Mutational analysis of a minibinder against a DUF3617 family protein

The target is a DUF3617 family protein from the Rhizobium/Agrobacterium group.

Target sequence: MKCCLYTAIALTYLGITGAAFADETPFLQSLAGDWIGGGMMKRSTSSSPINLDCNFKTQASGEALSMKGTCRGMIVITRAVSASIKANGTQYAGTYIGPSGGISGLQGKRSGEAINLAVRWSRVINGDRSATMTIQRVDANAIRIRTVDKDPTSGQQVVTSEINLRRD

Starting binder sequence: MPKMTDAERDELLLEVFGDFLDEFLKANPGFSEARDRRIQRDALEFSEGVPPDISREQLRRDAEAYAEYLRRKYAQ

This is the structural model for those sequences.
């Protein structure tokens, strides 16, 4: 048995194993493209659903995603909606601009196939400025965007919008 | 001449037809998905025909009159 007197120096590995950060780039790139679909929205947690047809364009750049779209429904919606989010690890932050033009805050994280975002509306909606939004990759060609808000009277969680998109 | 922004116009139309839809569905609980789609399509067609320079007051009057027309058309 040959004895090797000199062992490898243990000093050299600390710098290389520095941040093992989650890389959101592949997930976000999988959401990029042109999307068509629709679903519904409610004006409040107690309102009737309004049917929507929508077109969205999404762009991914590094760990950032931007989304722009228009929807049509019971009225002519001549305004774009947009969102911009950026990842740091699996944590996300960004903004949503709805048809009324106010800037709402988005903050949350990805879990599996879904980015789960706390929403801070630009104004009081359904009794406070809070809601949740989920951007879910259903599969390679399908995205679902859902908003859930609390009914201020009953305290129940209500789906106040759901948009189902397929790759155009 | 000052006019409503697109956002202000859409908000007014959504208010009028949204209130109509809420009241109509409560009064007509035998709702079918096909009827709801037709109602909402008719409201969209009205909205697409709105003149761009209409006053807020005139638009509300016209939209409320059209909502009453829809109530009669789809009631029963």
């Amino acid at each position: 048995m040959k004895c090797c007197l000199y062992t490898a120096i243990a000093l050299t590995y600390l710098g290389i194993t520095g941040a093992a950060f989650a890389d959101e780039t592949p997930f976000l790139q999988s959401l990029a493209g042109d999307w068509i679909g629709g679903g519904m929205m409610k004006r409040s947690t107690s309102s009737s659903p309004i049917n929507l047809d929508c077109n969205f364009k999404t762009q991914a750049s590094g760990e950032a995603l931007s989304m722009k779209g228009t929807c049509r429904g019971m009225i002519v919606i001549t305004r774009a909606v947009s969102a911009s989010i950026k990842a740091n690890g699996t944590q996300y932050a960004g903004t949503y601009i709805g048809p009324s033009g106010g800037i709402s805050g988005l903050q949350g994280k990805r879990s599996g196939e879904a980015i789960n975002l706390a929403v801070r509306w630009s104004r009081v909606i359904n009794g406070d400025r809070s809601a949740t939004m989920t951007i879910q990759r259903v599969d390679a060609n399908a995205i679902r965007i859902r908003t859930v808000d609390k009914d201020p009277t009953s305290g129940q969680q209500v789906v106040t919008s759901e948009i189902n998109l397929r790759r155009d | 001449m000052p006019k409503m922004t697109d956002a202000e116009r859409d908000e007014l139309l959504l208010e009028v037809f949204g209130d109509f839809l809420d009241e109509f569905l409560k009064a007509n609980p035998g709702f079918s998905e096909a009827r709801d789609r037709r109602i909402q399509r008719d409201a969209l067609e009205f909205s697409e025909g709105v003149p761009p320079d209409i006053s807020r007051e005139q638009l509300r009057r016209d939209a409320e009159a059209y909502a009453e027309y829809l109530r009669r058309k789809y009631a029963q």

All structures and effects on binding are a model's predictions, presumably reasonable but not measured.

The first mutant is L14E+L44I. In the starting binder, L14 in helix 1 rests against target R43, while L44 in helix 2 lies along target G73 to V76 and shares a backbone hydrogen bond with M74. Predicted binding is far weaker, and no reliable complex emerges. A charge at 14 or a β-branched side chain at 44 could disturb packing, but their effects cannot be separated.

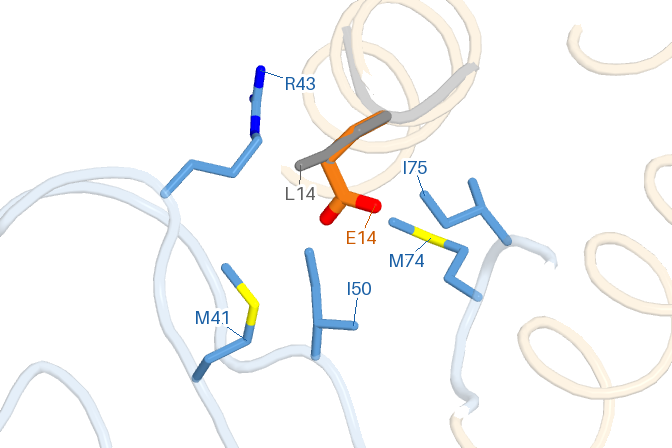
L14E overlaid on the earlier pose near target R43, M74 and I75, with the old side chain gray, the new one orange and target residues blue. These views use one predicted model apiece and draw its polar contacts as dashes; the text counts only contacts that most of the models share.

E48A removes a helix 2 glutamate that forms a salt bridge with target R72 and contacts V76. Predicted affinity increases, making this mutant the current lead. The alanine only grazes target V76, so contacts do not explain the gain; its strong helix preference may contribute.

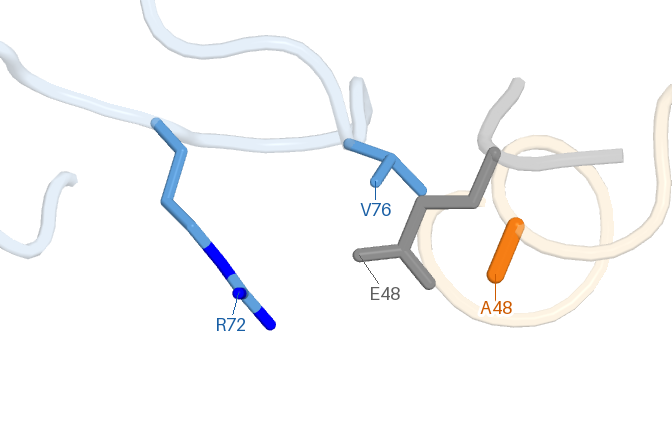
E48A beside target R72 and V76.

D10W+L44F enlarges D10 in helix 1, which touches target I75 and R79, and L44, which covers target M74 to V76. The pair is predicted to diminish binding. W10 additionally reaches target I77 and P99, and F44 reaches target R72, but binder Q40 leaves target I50. Accommodating the rings may cost some fit elsewhere.

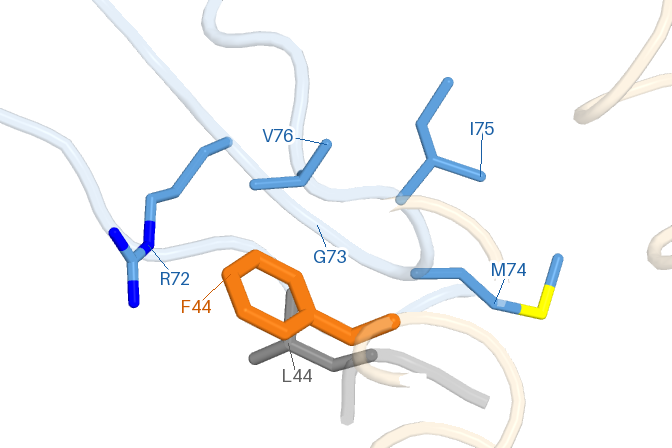
L44F against target R72 to V76.

In D6V+R9H+Q40Y, the original D6 and R9 of helix 1 touch target I77. Q40 in helix 2 hydrogen-bonds to the target backbone at P49 and N51 and lies against I50, N51 and M74. Predicted affinity decreases sharply, and the binder cannot be placed with confidence. Loss of the glutamine amide is a plausible cause, though the other mutations may share responsibility.

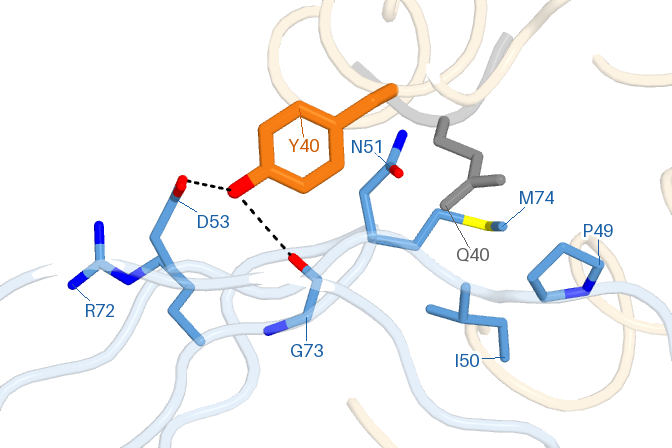
Q40Y near target P49, I50, N51 and M74.

D10W+L44F+A48E revisits D10, beside target I75 and R79, and L44, beside target M74 to V76, and also replaces A48, which skims target V76. The predicted effect is strongly negative. E48 finds no stable partner, and F44 lacks the backbone bond to target M74 seen in D10W+L44F. The comparison with that double mutant again favors alanine at 48.

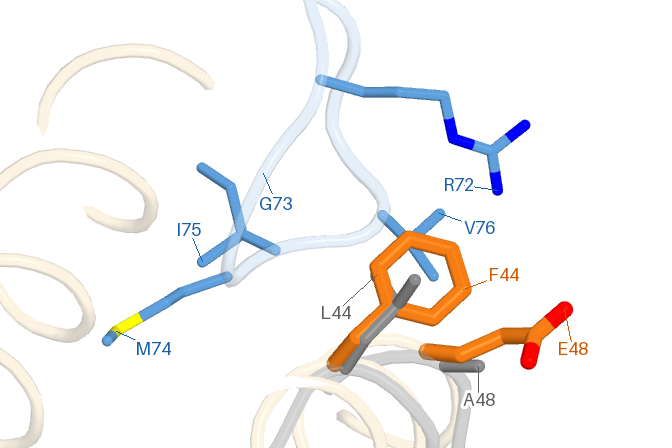
L44F and A48E along target R72 to V76.

D10W alone replaces the aspartate lying against target I75 and R79. Predicted binding is weaker. The indole adds target I77 and P99, and binder S47 and A48 settle against target V76, so the contacts offer no clear explanation. Losing a negative charge near target R79 may outweigh the extra packing in this background.

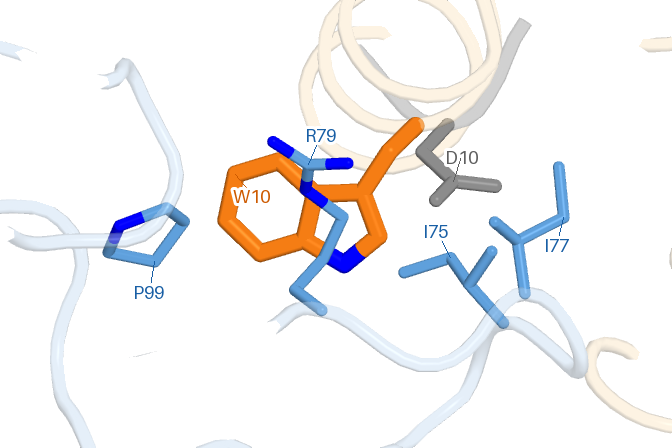
D10W among target I75, I77, R79 and P99.

Q40W changes only the glutamine that bonds to the backbone of target P49 and N51. This mutation is predicted to diminish binding greatly, leaving no dependable bound structure. A bulky ring probably cannot reproduce the amide's hydrogen bonds in the same space, which also fits the mutant containing Q40Y.

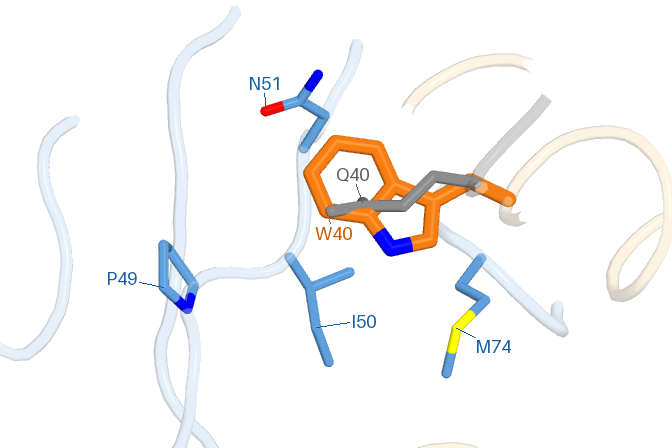
Q40W near target P49, I50, N51 and M74.

F17V shortens a helix 1 residue that leans on target M74. Predicted affinity decreases steeply, and the binding mode becomes uncertain. Aromatic rings pack well against methionine, and valine is probably too short to do the same job.

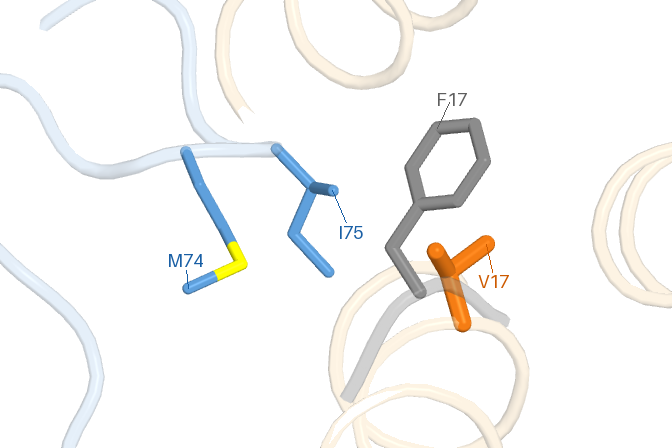
F17V beside target M74 and I75.

D10W+L25N+L44F alters D10, next to target I75 and R79, L44, next to target M74 to V76, and L25 in helix 1, which brushes target S48. Predicted binding is much stronger, and all three mutations enter the current lead. N25 hydrogen-bonds to target S48, while the side-chain bond of binder D22 shifts from target S48 to target S47. Binder S47 trades a bond to the target backbone at M74 for one at V76. W10 and F44 touch the same residues as in D10W+L44F, which was unfavorable, so L25N makes the difference in this background, probably by giving the target serine a polar partner.

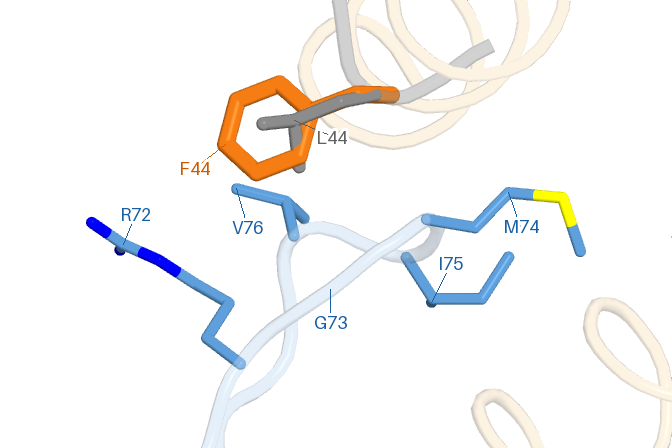
L44F with target R72, M74, I75 and V76.

D36N+F44M changes two helix 2 residues: D36 scarcely reaches target P49, and F44 contacts target R72 and M74 to V76. The pair is predicted to boost binding and is carried forward. N36 bonds to the backbone of target P49, and M44 adds target G73. Binder F31 also meets target P49, and Q40 gains a bond to target N51. Asparagine can donate a hydrogen bond where aspartate cannot, and flexible methionine may follow the surface better than a ring; either could account for the gain.

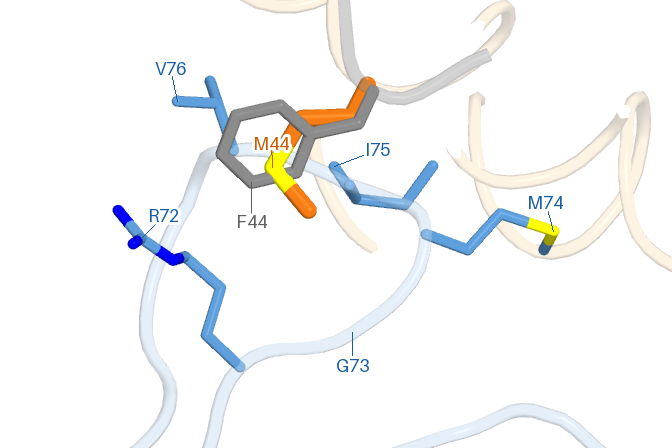
F44M against target R72 to V76.

In R9L+L21I+A43G, binder R9 and A43 make only glancing contact with target I77 and M74, respectively. L21 in helix 1 presses on target M74 and bonds through its backbone to target S48. The predicted effect is strongly negative, with no credible docked arrangement. Branching at 21 may spoil packing and glycine may loosen helix 2, but no single cause is isolated.

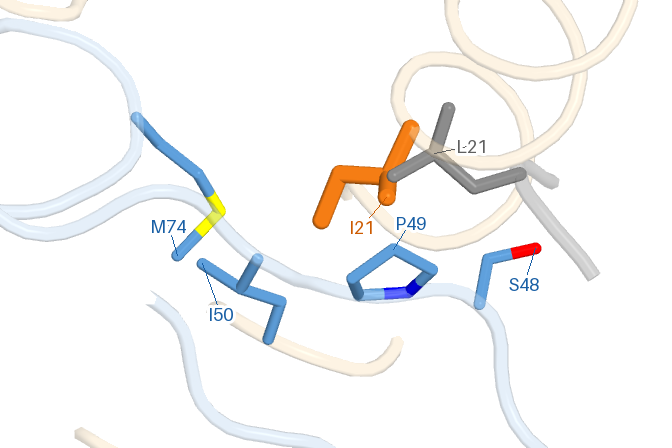
L21I near target S48, P49, I50 and M74.

A7L+E15M modifies helix 1 residues at the fringes of target R79 and R43, respectively. Predicted affinity is essentially unchanged, and the current lead stays. L7 now lies against target R79 and S100, while M15 remains marginal, suggesting that extra hydrophobic surface at the rim is worth little.

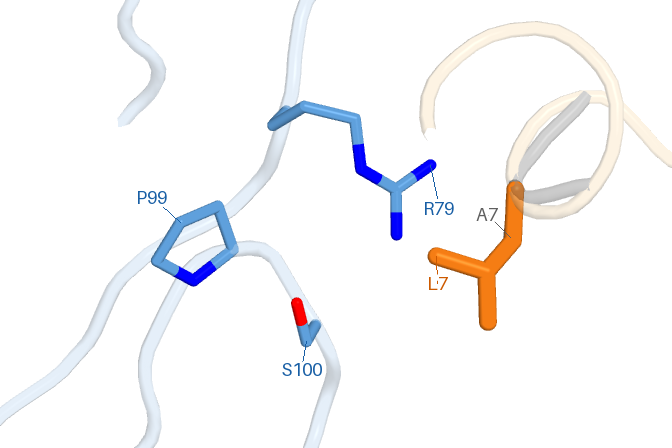
A7L beside target R79, P99 and S100.

L14N+N25L replaces the leucine resting on target R43 and the asparagine bonded to target S48. Predicted binding is far weaker. Both new residues touch the target only faintly, and binder F31 and N36 lose their hold on target P49. The result agrees with the earlier benefit of N25, although a shorter, polar residue at 14 may also be costly.

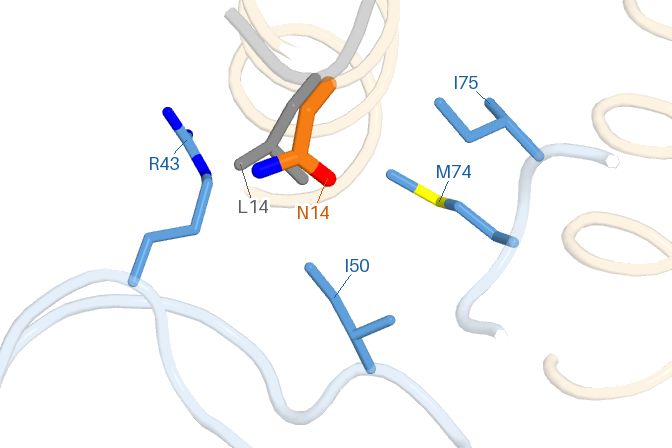
L14N among target R43, I50, M74 and I75.

L14Q+D19L+N36R affects the packing of L14 on target R43, the salt bridge from D19 in helix 1 to that arginine, and the bond from N36 to target P49. Predicted affinity decreases greatly, and no trustworthy complex is obtained. Removing both nonpolar and charged partners of target R43 is a likely cause, and arginine may be too long for position 36.

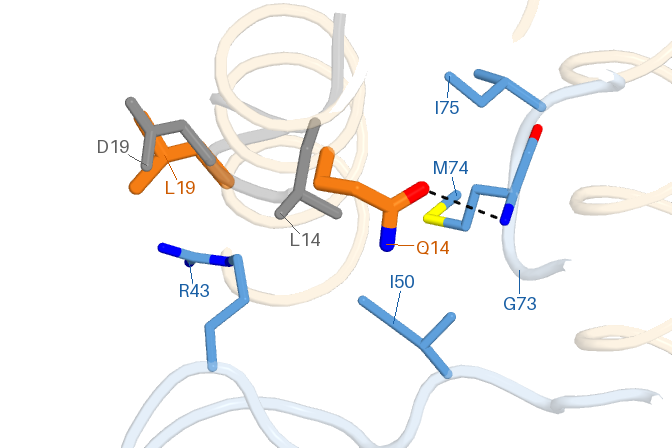
L14Q and D19L near target R43, I50, M74 and I75.

D22V replaces a helix 1 aspartate that pairs with target R43 and hydrogen-bonds to target S47 and S48, including the S48 backbone. The mutation is predicted to diminish binding severely, leaving the binder without a well-defined position. Valine offers neither charge nor side-chain hydrogen bonds, so this polar network is probably an anchor.

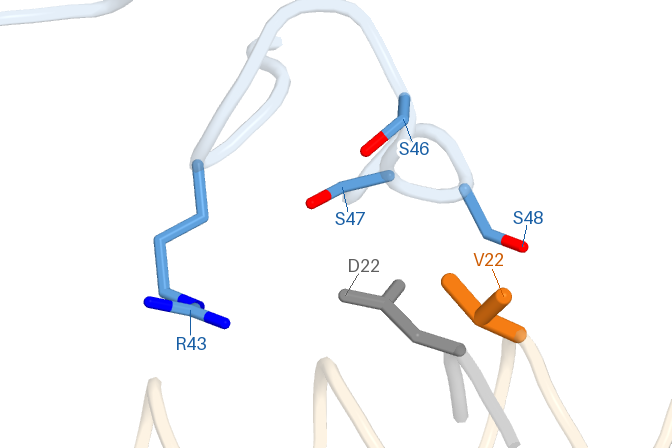
D22V beside target R43, S47 and S48.

F31I alters the binder loop residue that sits against target P49. Predicted binding is much weaker. I31 makes no lasting target contact, and the bonds from binder N36 to target P49 and from Q40 to the target N51 side chain disappear. The ring, a good partner for proline, may also help position helix 2.

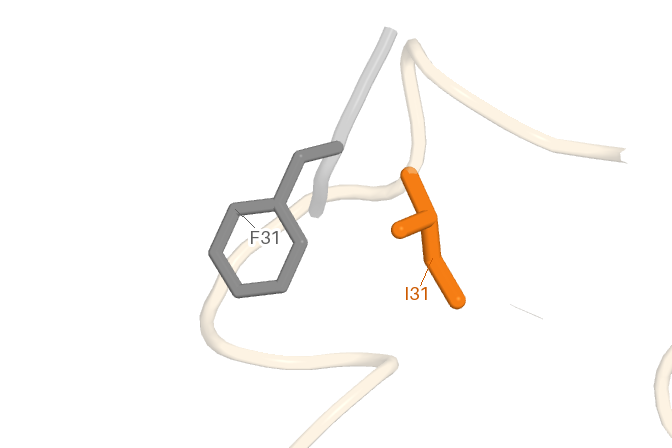
F31I, with the earlier binder overlaid on the new pose.

W10L+L13V+L14M changes a patch of helix 1 where W10 spans target I75, I77, R79 and P99, L13 touches target I75, and L14 touches target R43. The predicted effect is large and negative. L10 falls short of target P99, V13 retains target I75, and M14 contacts target M74 in place of R43. Binder S47 and A48 also stop packing against target V76, suggesting that the combined changes affect how helix 2 sits.

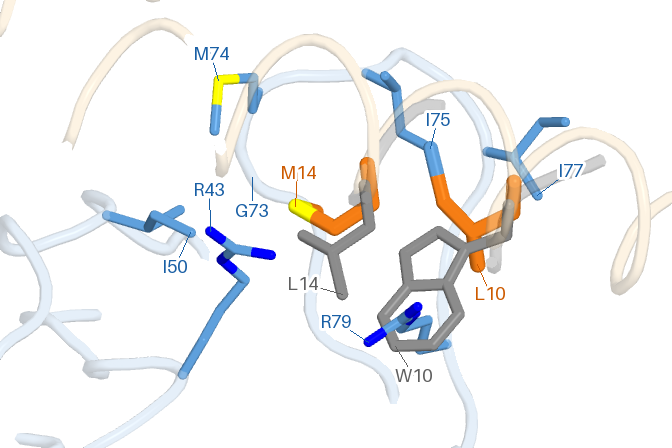
W10L and L14M near target R43, M74, I75, I77 and R79.

R37W exchanges a helix 2 arginine that lies against target N51. Predicted affinity decreases substantially. W37 still touches target N51, but binder Q40 loses its bond to that side chain and M44 leaves target G73. The rigid indole may displace its neighbors where a flexible arginine does not.

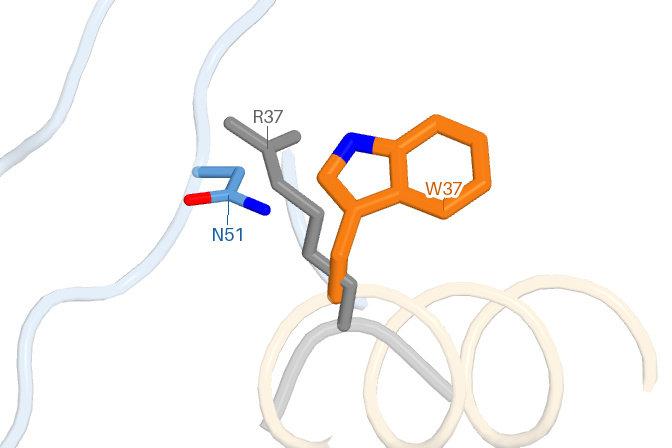
R37W beside target N51.

The best design carries D10W+L25N+D36N+L44M+E48A. Its interface is modelled with confidence, and its predicted binding is far stronger than that of the starting binder.

Final binder sequence: MPKMTDAERWELLLEVFGDFLDEFNKANPGFSEARNRRIQRDAMEFSAGVPPDISREQLRRDAEAYAEYLRRKYAQ

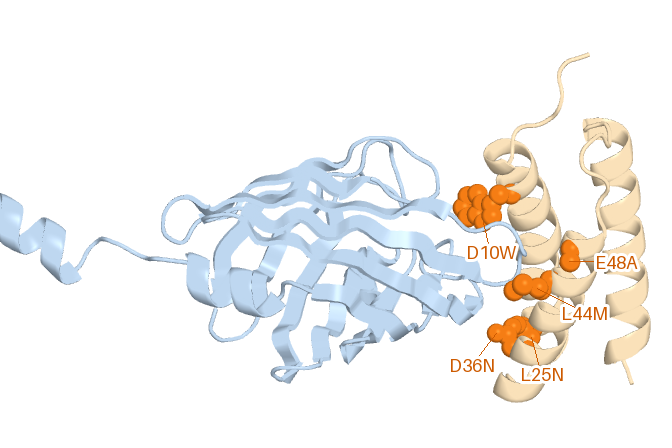
The final complex, with the target pale blue, the binder pale orange and side chains that differ from the start as orange spheres.

The predictions favor a binder that meets target R43 and the target's S47 to N51 stretch with well-placed polar groups. Aspartates at binder positions 19 and 22 pair with the arginine, D22 and N25 bond to the target serines, and the amides of N36 and Q40 engage the target backbone. An aromatic residue at 31 covers target P49, and arginine is preferred to tryptophan at 37.

Against target M74 to I77, the predictions favor mostly nonpolar side chains: phenylalanine at binder position 17, leucines at 13 and 21, methionine at 44 (tested only together with N36) and a small alanine at 48. W10 belongs to the best design but is unfavorable when introduced alone. Leucine at 14 appears worth keeping, although it is only ever replaced alongside other residues. The predictions argue against aromatic rings at 40, aliphatic replacements at 17, 22, 25 and 31, and glutamate at 48, and they give little reward for added contact area alone.